The surface in question was a patch of helices and short loops on an AraC family transcriptional regulator from Bacillota, where valines lay among lysines, arginines and glutamates. An antibody Fv covered it, and a script mutated that Fv, building each variant on the best design so far, the incumbent. The structures and every shift in binding came from computation, not from experiment.

Target sequence: MRIDRIMFKVEQVRKGLSVTENAERSGLSRCTVTAVKNGKSCSRQTAEKLVSVLGEGIMENGERYGTHS

Starting Fv: VH: EVQLVQSGAEVKKPGASVKVSCKASGYTDDDYSIYWVRQAPGQGLEWIGEILTQLGITNFNEKFKSRATLTVDTSTSTAYLELSSLRSEDTAVYYCARPYDGDYWGQGTLVTVSS VL: DIQMTQSPSSLSASVGDRVTITCKASQNIGRQLAWFQQKPGKAPKGLIYSASFLQSGVPSRFSGSGSGTDFTLTISSLQPEDFATYYCQQYNNLPWTFGQGTKVEIK

Predicted structure:
């Protein structure tokens, strides 16, 4: 799964979340959150957890599901 | 502790502009957003738009996009909302806010538009 | 725009009552929903984020649930300081939008 690195940063800033707070809310390790923030690909499960915190807008265009706004 | 302090109440005539300031203190120099909400007397909350300070990205509710300008002066940690072509229905308390742990809100700025 | 509809618009309750407020989104917002409390003449105060997580310093009598389109705020035992207006807010899609509010009054 590919996360849009720019939209990831945008959504963290918009929602007032540090990497640590994102990790706590998503149930991921801080290392995992940092790796994805820095452009590492991730499993579907990891992407779903990040989307639950940051929203569908963090997915790369070909990876997004069911959101138009 | 994070604090947002807004400029004082304004009285304007229809067609004028208003510029409301929102000074942030207690922040680090990290990226953050400031968003603006208004509340007309006896009414609910209406989101106007946001500015992401370090990225310089602005987003607006389409209702305000043609009349609203959001800026930030990073040297003073002060955000500004400017609303032009004021009408009587723009009379409201205008709030700035930052998302974080219950959101930090300014005290509100009453803008009254009357002929 | 995503419309947020709260029920009820107002309610009367006594100290100690269990209060339930619902919020319905016009489309799926996942769990990107917050609850705010506002007292007259004051700025709103955040209570709940991500549908169910309490903000720091919020009493445990407040709880939130739901995902998708249907969300609930519950106050398990109403206290005198809880008489206020409550708003839900979605932050899934721009523009952010608020419910119309639910006024909780003393019976």
């Amino acid at each position: 799964m590919r996360i849009d690195r720019i939209m990831f940063k945008v959504e963290q800033v918009r929602k007032g979340l540090s990497v640590t707070e994102n990790a706590e809310r998503s149930g991921l390790s801080r290392c995992t959150v940092t790796a994805v923030k820095n452009g590492k690909s991730c499993s579907r499960q990891t992407a779903e957890k990040l989307v639950s915190v940051l929203g569908e807008g963090i997915m790369e265009n070909g990876e997004r599901y069911g959101t138009h706004s | 502790e994070v604090q947002l302090v807004q400029s004082g109440a304004e009285v304007k005539k229809p067609g004028a502009s208003v510029k409301v300031s929102c000074k942030a203190s207690g922040y680090t120099d990290d990226d953050y957003s400031i968003y603006w909400v208004r509340q007309a007397p006896g009414q609910g909350l209406e989101w106007i738009g946001e500015i992401l300070t370090q990225l310089g990205i602005t987003n607006f509710n389409e209702k305000f996009k043609s009349r609203a300008t959001l800026t930030v002066d990073t040297s003073t940690s002060t955000a500004y909302l400017e609303l032009s072509s004021l009408r009587s229905e723009d009379t409201a308390v205008y709030y700035c806010a930052r998302p974080y742990d219950g959101d930090y809100w300014g005290q509100g700025t009453l803008v009254t538009v009357s002929s | 725009d995503i419309q947020m509809t709260q029920s009820p618009s107002s309610l009367s309750a006594s100290v100690g009552d269990r209060v339930t407020i619902t919020c319905k989104a016009s489309q799926n917002i996942g769990r990107q929903l917050a609850w705010f409390q506002q007292k007259p003449g004051k700025a709103p105060k955040g209570l709940i984020y991500s549908a169910s997580f309490l903000q720091s310093g919020v009493p445990s009598r407040f709880s939130g649930s739901g995902s998708g389109t249907d969300f609930t705020l519950t106050i398990s035992s109403l206290q005198p300081e809880d008489f206020a207006t409550y708003y839900c807010q979605q932050y899934n899609n721009l523009p952010w939008t608020f419910g119309q509010g639910t006024k909780v009054e003393i019976k």

Numbering runs sequentially along each chain, not by an antibody scheme. Antibody residues are labelled heavy or light, and all others belong to the target.

In the starting model, heavy CDR2 covered target Lys9, Val10 and Val13, and heavy Glu50 formed a salt bridge with Arg14. Both chains met Lys15, while the light chain also reached Arg25 and the stretch around Ser52.

The first mutation was heavy Ser33 to Gly in CDR1, where the serine lay against Arg14 and hydrogen-bonded to the backbone of Val13 and Arg14. The variant ranked better and became the incumbent. Glycine only grazed Val13, but heavy Leu55 gained contact with Val13, and light Leu94 with Arg14. The neighbours may have settled closer, though the contacts gave no firm explanation.

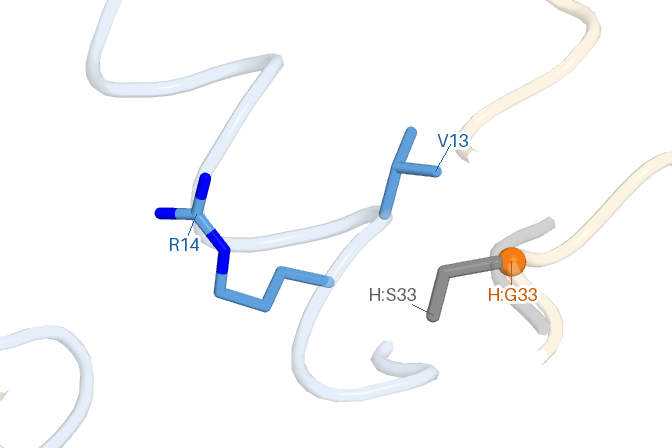
Heavy Ser33 to Gly beside Val13 and Arg14, with the old side chain gray, the new residue orange and target residues blue. Throughout, dashed lines are the polar contacts of just the one model drawn; some don't hold up in repeat predictions, and the text doesn't count them.

Next, heavy Tyr100 to Gly in CDR3 was paired with light Gly30 to Tyr in CDR1. The old tyrosine by then only brushed Gly16, and the old glycine had no steady contact. The modelled interaction got stronger, and both mutations were kept. Heavy Gly100 skimmed Lys15 and Gly16, while light Tyr30 lay against Val51, Ser52 and Glu56, hydrogen-bonding to the glutamate. That added surface was a plausible cause, but neither mutation was tested alone.

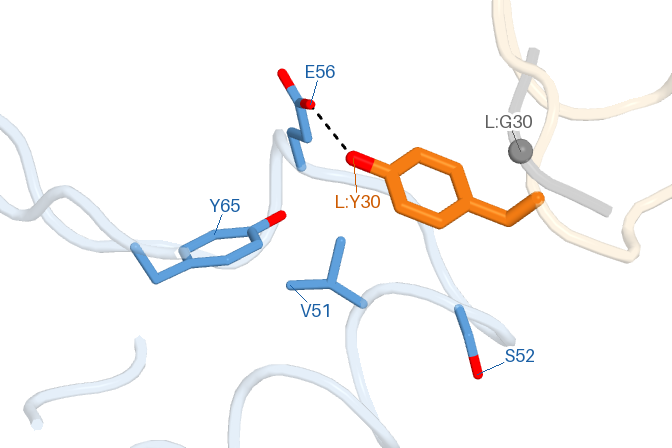
Light Gly30 to Tyr with target Val51, Ser52, Glu56 and Tyr65.

Light Phe53 to Trp enlarged a CDR2 ring that rested on Arg25. The ranking hardly moved, so the incumbent stayed. Tryptophan reached Glu24 as well, but light Tyr30 lost contact with Ser52, perhaps cancelling any gain.

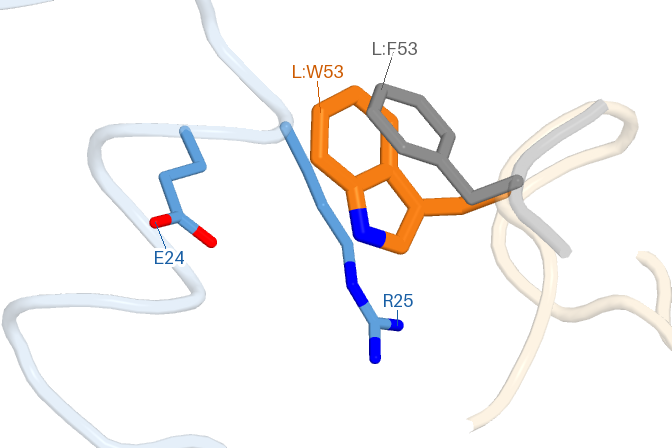
Light Phe53 to Trp with target Glu24 and Arg25.

Heavy Gly100 to Ser added a hydroxyl where glycine skimmed Lys15 and Gly16. It was predicted to be harmless but no help, and was dropped. Serine merely brushed Gly16 and found no hydrogen-bond partner on the target.

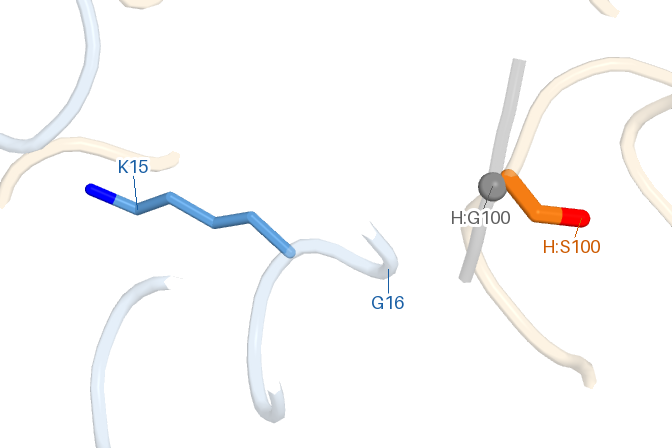
Heavy Gly100 to Ser with target Lys15 and Gly16.

Another variant combined heavy Gly100 to Lys, at that same glancing contact, with light Tyr49 to Leu, at a framework position lying against Arg25. Predicted binding was about the same, and neither was kept. Leucine preserved the Arg25 contact, and lysine only grazed Gly16 and Glu21, apparently too loosely for a useful salt bridge.

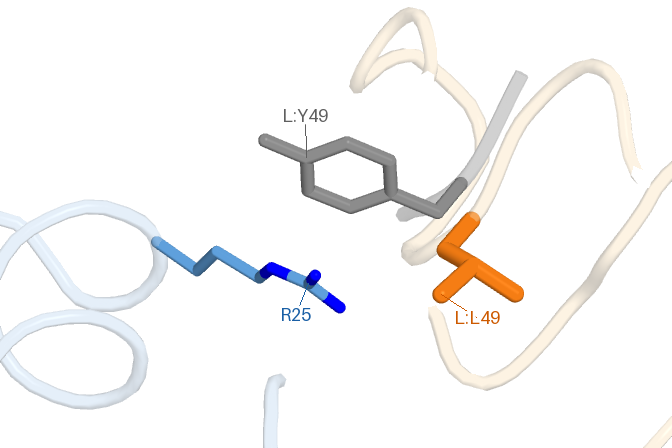
Light Tyr49 to Leu with target Arg25.

Light Gln32 to Glu in CDR1 and light Tyr91 to Asp in CDR3 placed acids around Lys15. The glutamine had hydrogen-bonded to that lysine and touched Val53 and Leu54, while the tyrosine had lain against the lysine. This variant ranked far worse and was discarded. It had no reliable pose from which to read contacts. Opposite charges can look attractive, but burying carboxylates strips them of water, and that cost or the missing ring may have outweighed the attraction.

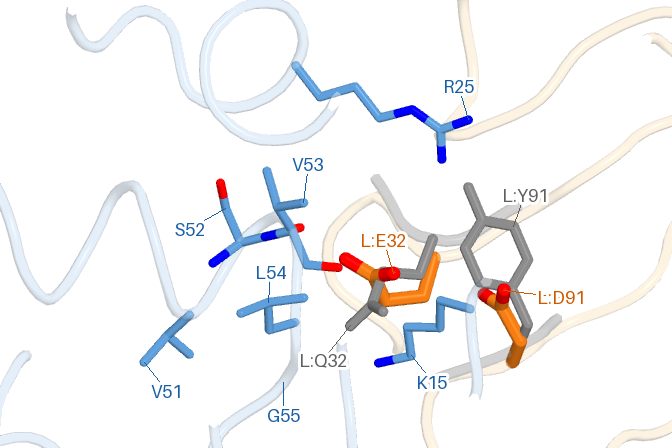
Light Gln32 to Glu and light Tyr91 to Asp, laid onto the earlier pose, near target Lys15, Val53 and Leu54.

Heavy Leu52 to His changed a CDR2 residue in contact with Val13 and Arg14, and heavy Gly100 to Arg added a long side chain near Lys15 and Gly16. The pair was predicted to weaken binding greatly and was rejected. The model could not place the antibody with confidence. A polar ring in a greasy spot or extra positive charge near Lys15 could have been responsible.

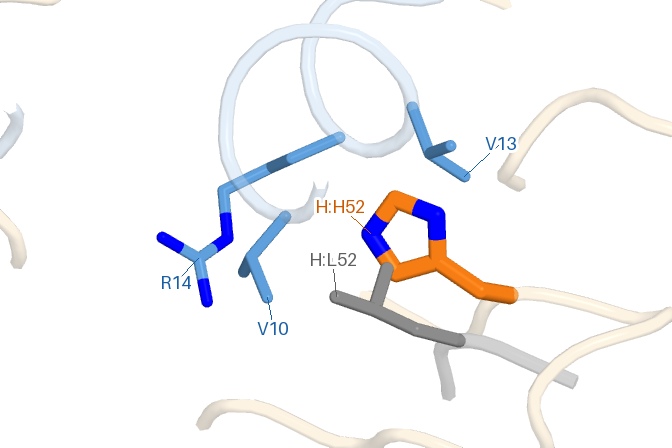
Heavy Leu52 to His with target Val10, Val13 and Arg14.

In CDR1, light Arg31 to Ile removed a hydrogen bond to the backbone of Arg25. The variant was predicted to bind more tightly and took over as incumbent. Isoleucine settled against Ser52, heavy Ile57 gained Val10, and light Tyr49 lost its packing against Arg25. A compact, uncharged side chain may have suited this spot better than one arginine approaching another.

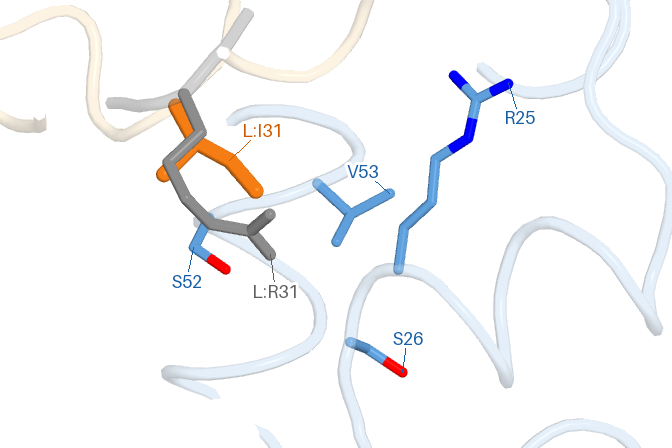
Light Arg31 to Ile with target Arg25, Ser26, Ser52 and Val53.

Heavy Pro99 to Asp put an acid where the CDR3 proline pressed against Arg14 and Lys15. The modelled interaction got much weaker, and proline stayed. No dependable pose emerged, but the ring's shape and its restraint on the loop probably mattered more than a complementary charge.

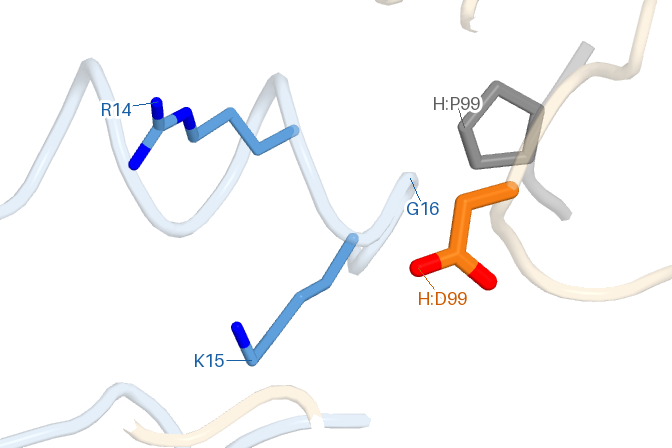
Heavy Pro99 to Asp with target Arg14, Lys15 and Gly16.

Light Phe53 to Trp came up again, with the phenylalanine now touching both Glu24 and Arg25. It ranked level with the incumbent and was not adopted. Tryptophan held only Arg25, suggesting that the larger ring had little to add.

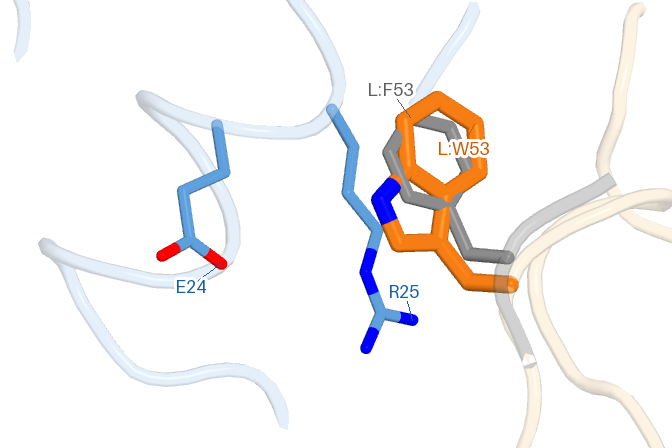
Light Phe53 to Trp beside target Glu24 and Arg25.

Heavy Asp30 to Thr, at a CDR1 position with no steady contact, arrived with heavy Leu55 to Phe, at a CDR2 position covering Val10 and Val13. Together they were predicted to strengthen binding, and both were carried forward. Threonine still made no lasting contact, while phenylalanine spanned Lys9, Val10 and Val13. Heavy Asp31 lost a salt bridge to Lys9, and heavy Leu52 lost Val13. Broader hydrophobic cover of the helix may have repaid those losses, although the ring's effect was not isolated.

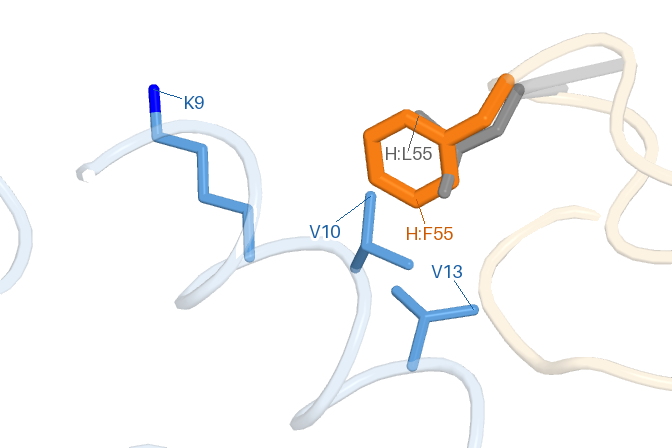
Heavy Leu55 to Phe with target Lys9, Val10 and Val13.

Heavy Glu50 to Ile replaced the CDR2 acid that lay against Arg14 and formed a salt bridge with it. This was predicted to be very harmful, and the incumbent stood. The antibody adopted a different pose, with the isoleucine against target Ile6, which suggested that the salt bridge had helped fix its orientation.

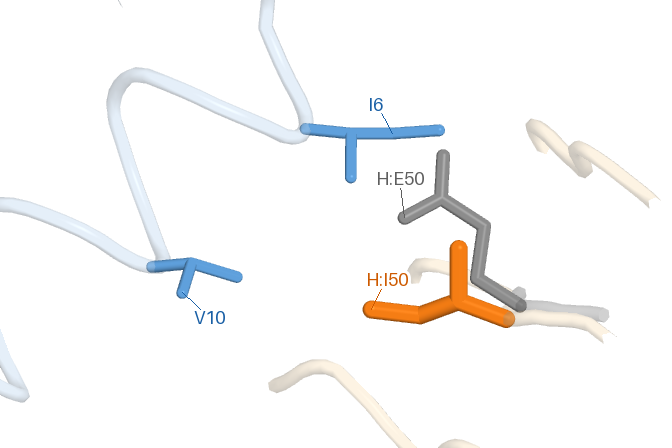
Heavy Glu50 to Ile near target Ile6 and Val10, with the old binder laid onto the new pose.

Heavy Asp31 to Glu and heavy Gly33 to Ser altered CDR1 residues that each just brushed Val13. Predicted binding was essentially unchanged, so neither was retained. Both replacements likewise only grazed Val13. The restored serine did not recover its original hydrogen bonds, and glycine's earlier advantage may have depended on its surroundings.

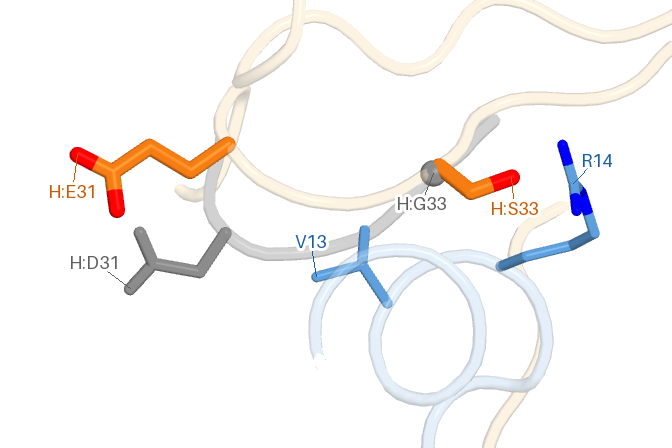
Heavy Gly33 to Ser and heavy Asp31 to Glu with target Val13 and Arg14.

Within CDR2, heavy Leu52 to Gln was joined by heavy Asn59 to Trp. The leucine had rested on Arg14, which the asparagine scarcely reached. The variant was predicted to bind far more weakly and was set aside. Its pose was uncertain. Both polar replacements of heavy Leu52 had now accompanied large losses, but neither came alone, and here the bulky tryptophan could also have been to blame.

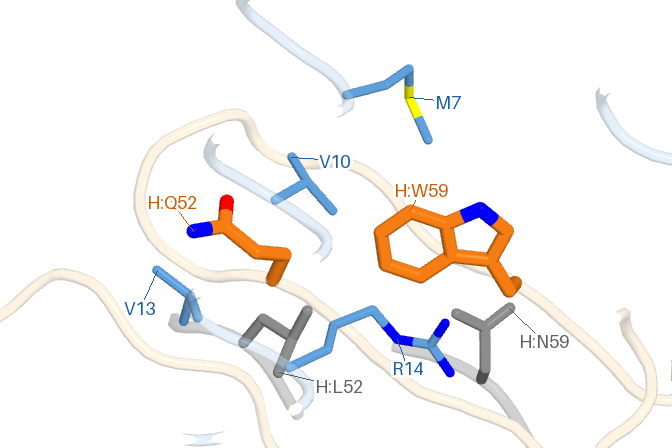
Heavy Leu52 to Gln and heavy Asn59 to Trp with target Met7, Val10, Val13 and Arg14.

Light Tyr30 to Leu came with light Phe53 to Tyr. The old tyrosine touched Val51 and Ser52 and hydrogen-bonded to Glu56, while the phenylalanine covered Glu24 and Arg25. The variant ranked worse and was not kept. Leucine retained Val51 and Ser52 but lost Glu56, and the new tyrosine hydrogen-bonded to the Arg25 backbone but lost Glu24. Losing Glu56 was a likely cost, though either mutation could have contributed.

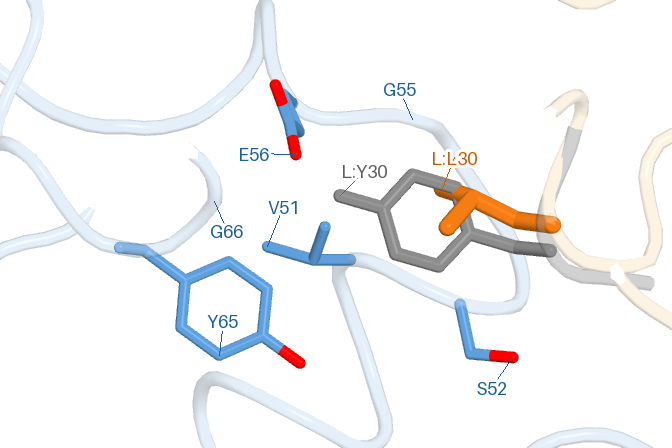
Light Tyr30 to Leu with target Val51, Ser52, Glu56 and Tyr65.

The best design overall carried heavy Asp30 to Thr, Ser33 to Gly, Leu55 to Phe and Tyr100 to Gly, along with light Gly30 to Tyr and Arg31 to Ile. It ranked far better than the start, and its interface was predicted with confidence.

Final Fv: VH: EVQLVQSGAEVKKPGASVKVSCKASGYTDTDYGIYWVRQAPGQGLEWIGEILTQFGITNFNEKFKSRATLTVDTSTSTAYLELSSLRSEDTAVYYCARPGDGDYWGQGTLVTVSS VL: DIQMTQSPSSLSASVGDRVTITCKASQNIYIQLAWFQQKPGKAPKGLIYSASFLQSGVPSRFSGSGSGTDFTLTISSLQPEDFATYYCQQYNNLPWTFGQGTKVEIK

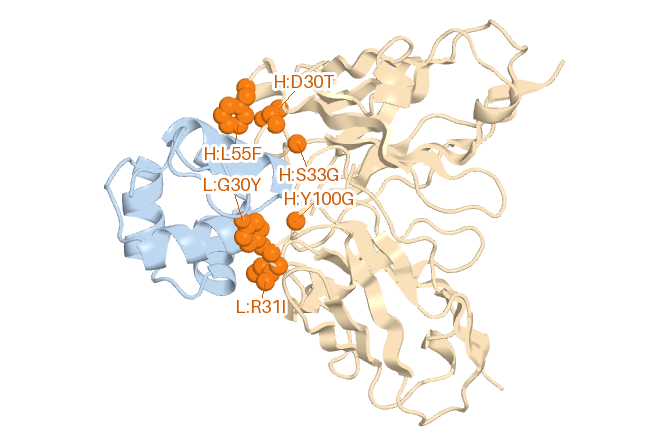
The final complex, with the target pale blue, the binder pale orange and side chains that differ from the start as orange spheres.

The predictions favored a binder built around target Arg14 and Lys15. Arg14 called for an acid at heavy 50, surrounded by nonpolar heavy Leu52, heavy Pro99, light Leu94 and light Trp96. Lys15 was served by a neutral hydrogen-bonding side chain at light 32 and an aromatic ring at light 91.

On the flanks, the better-ranked designs had phenylalanine at heavy 55 over Val10 and Val13, tyrosine at light 30 reaching Glu56, and isoleucine at light 31 beside Ser52, though only the isoleucine was tested alone. Extra size at light 53 or heavy 100 brought no predicted benefit. The models argued against removing the Arg14 salt bridge, trading snug neutral contacts for more acids around Arg14 and Lys15, and, less certainly, making heavy 52 polar.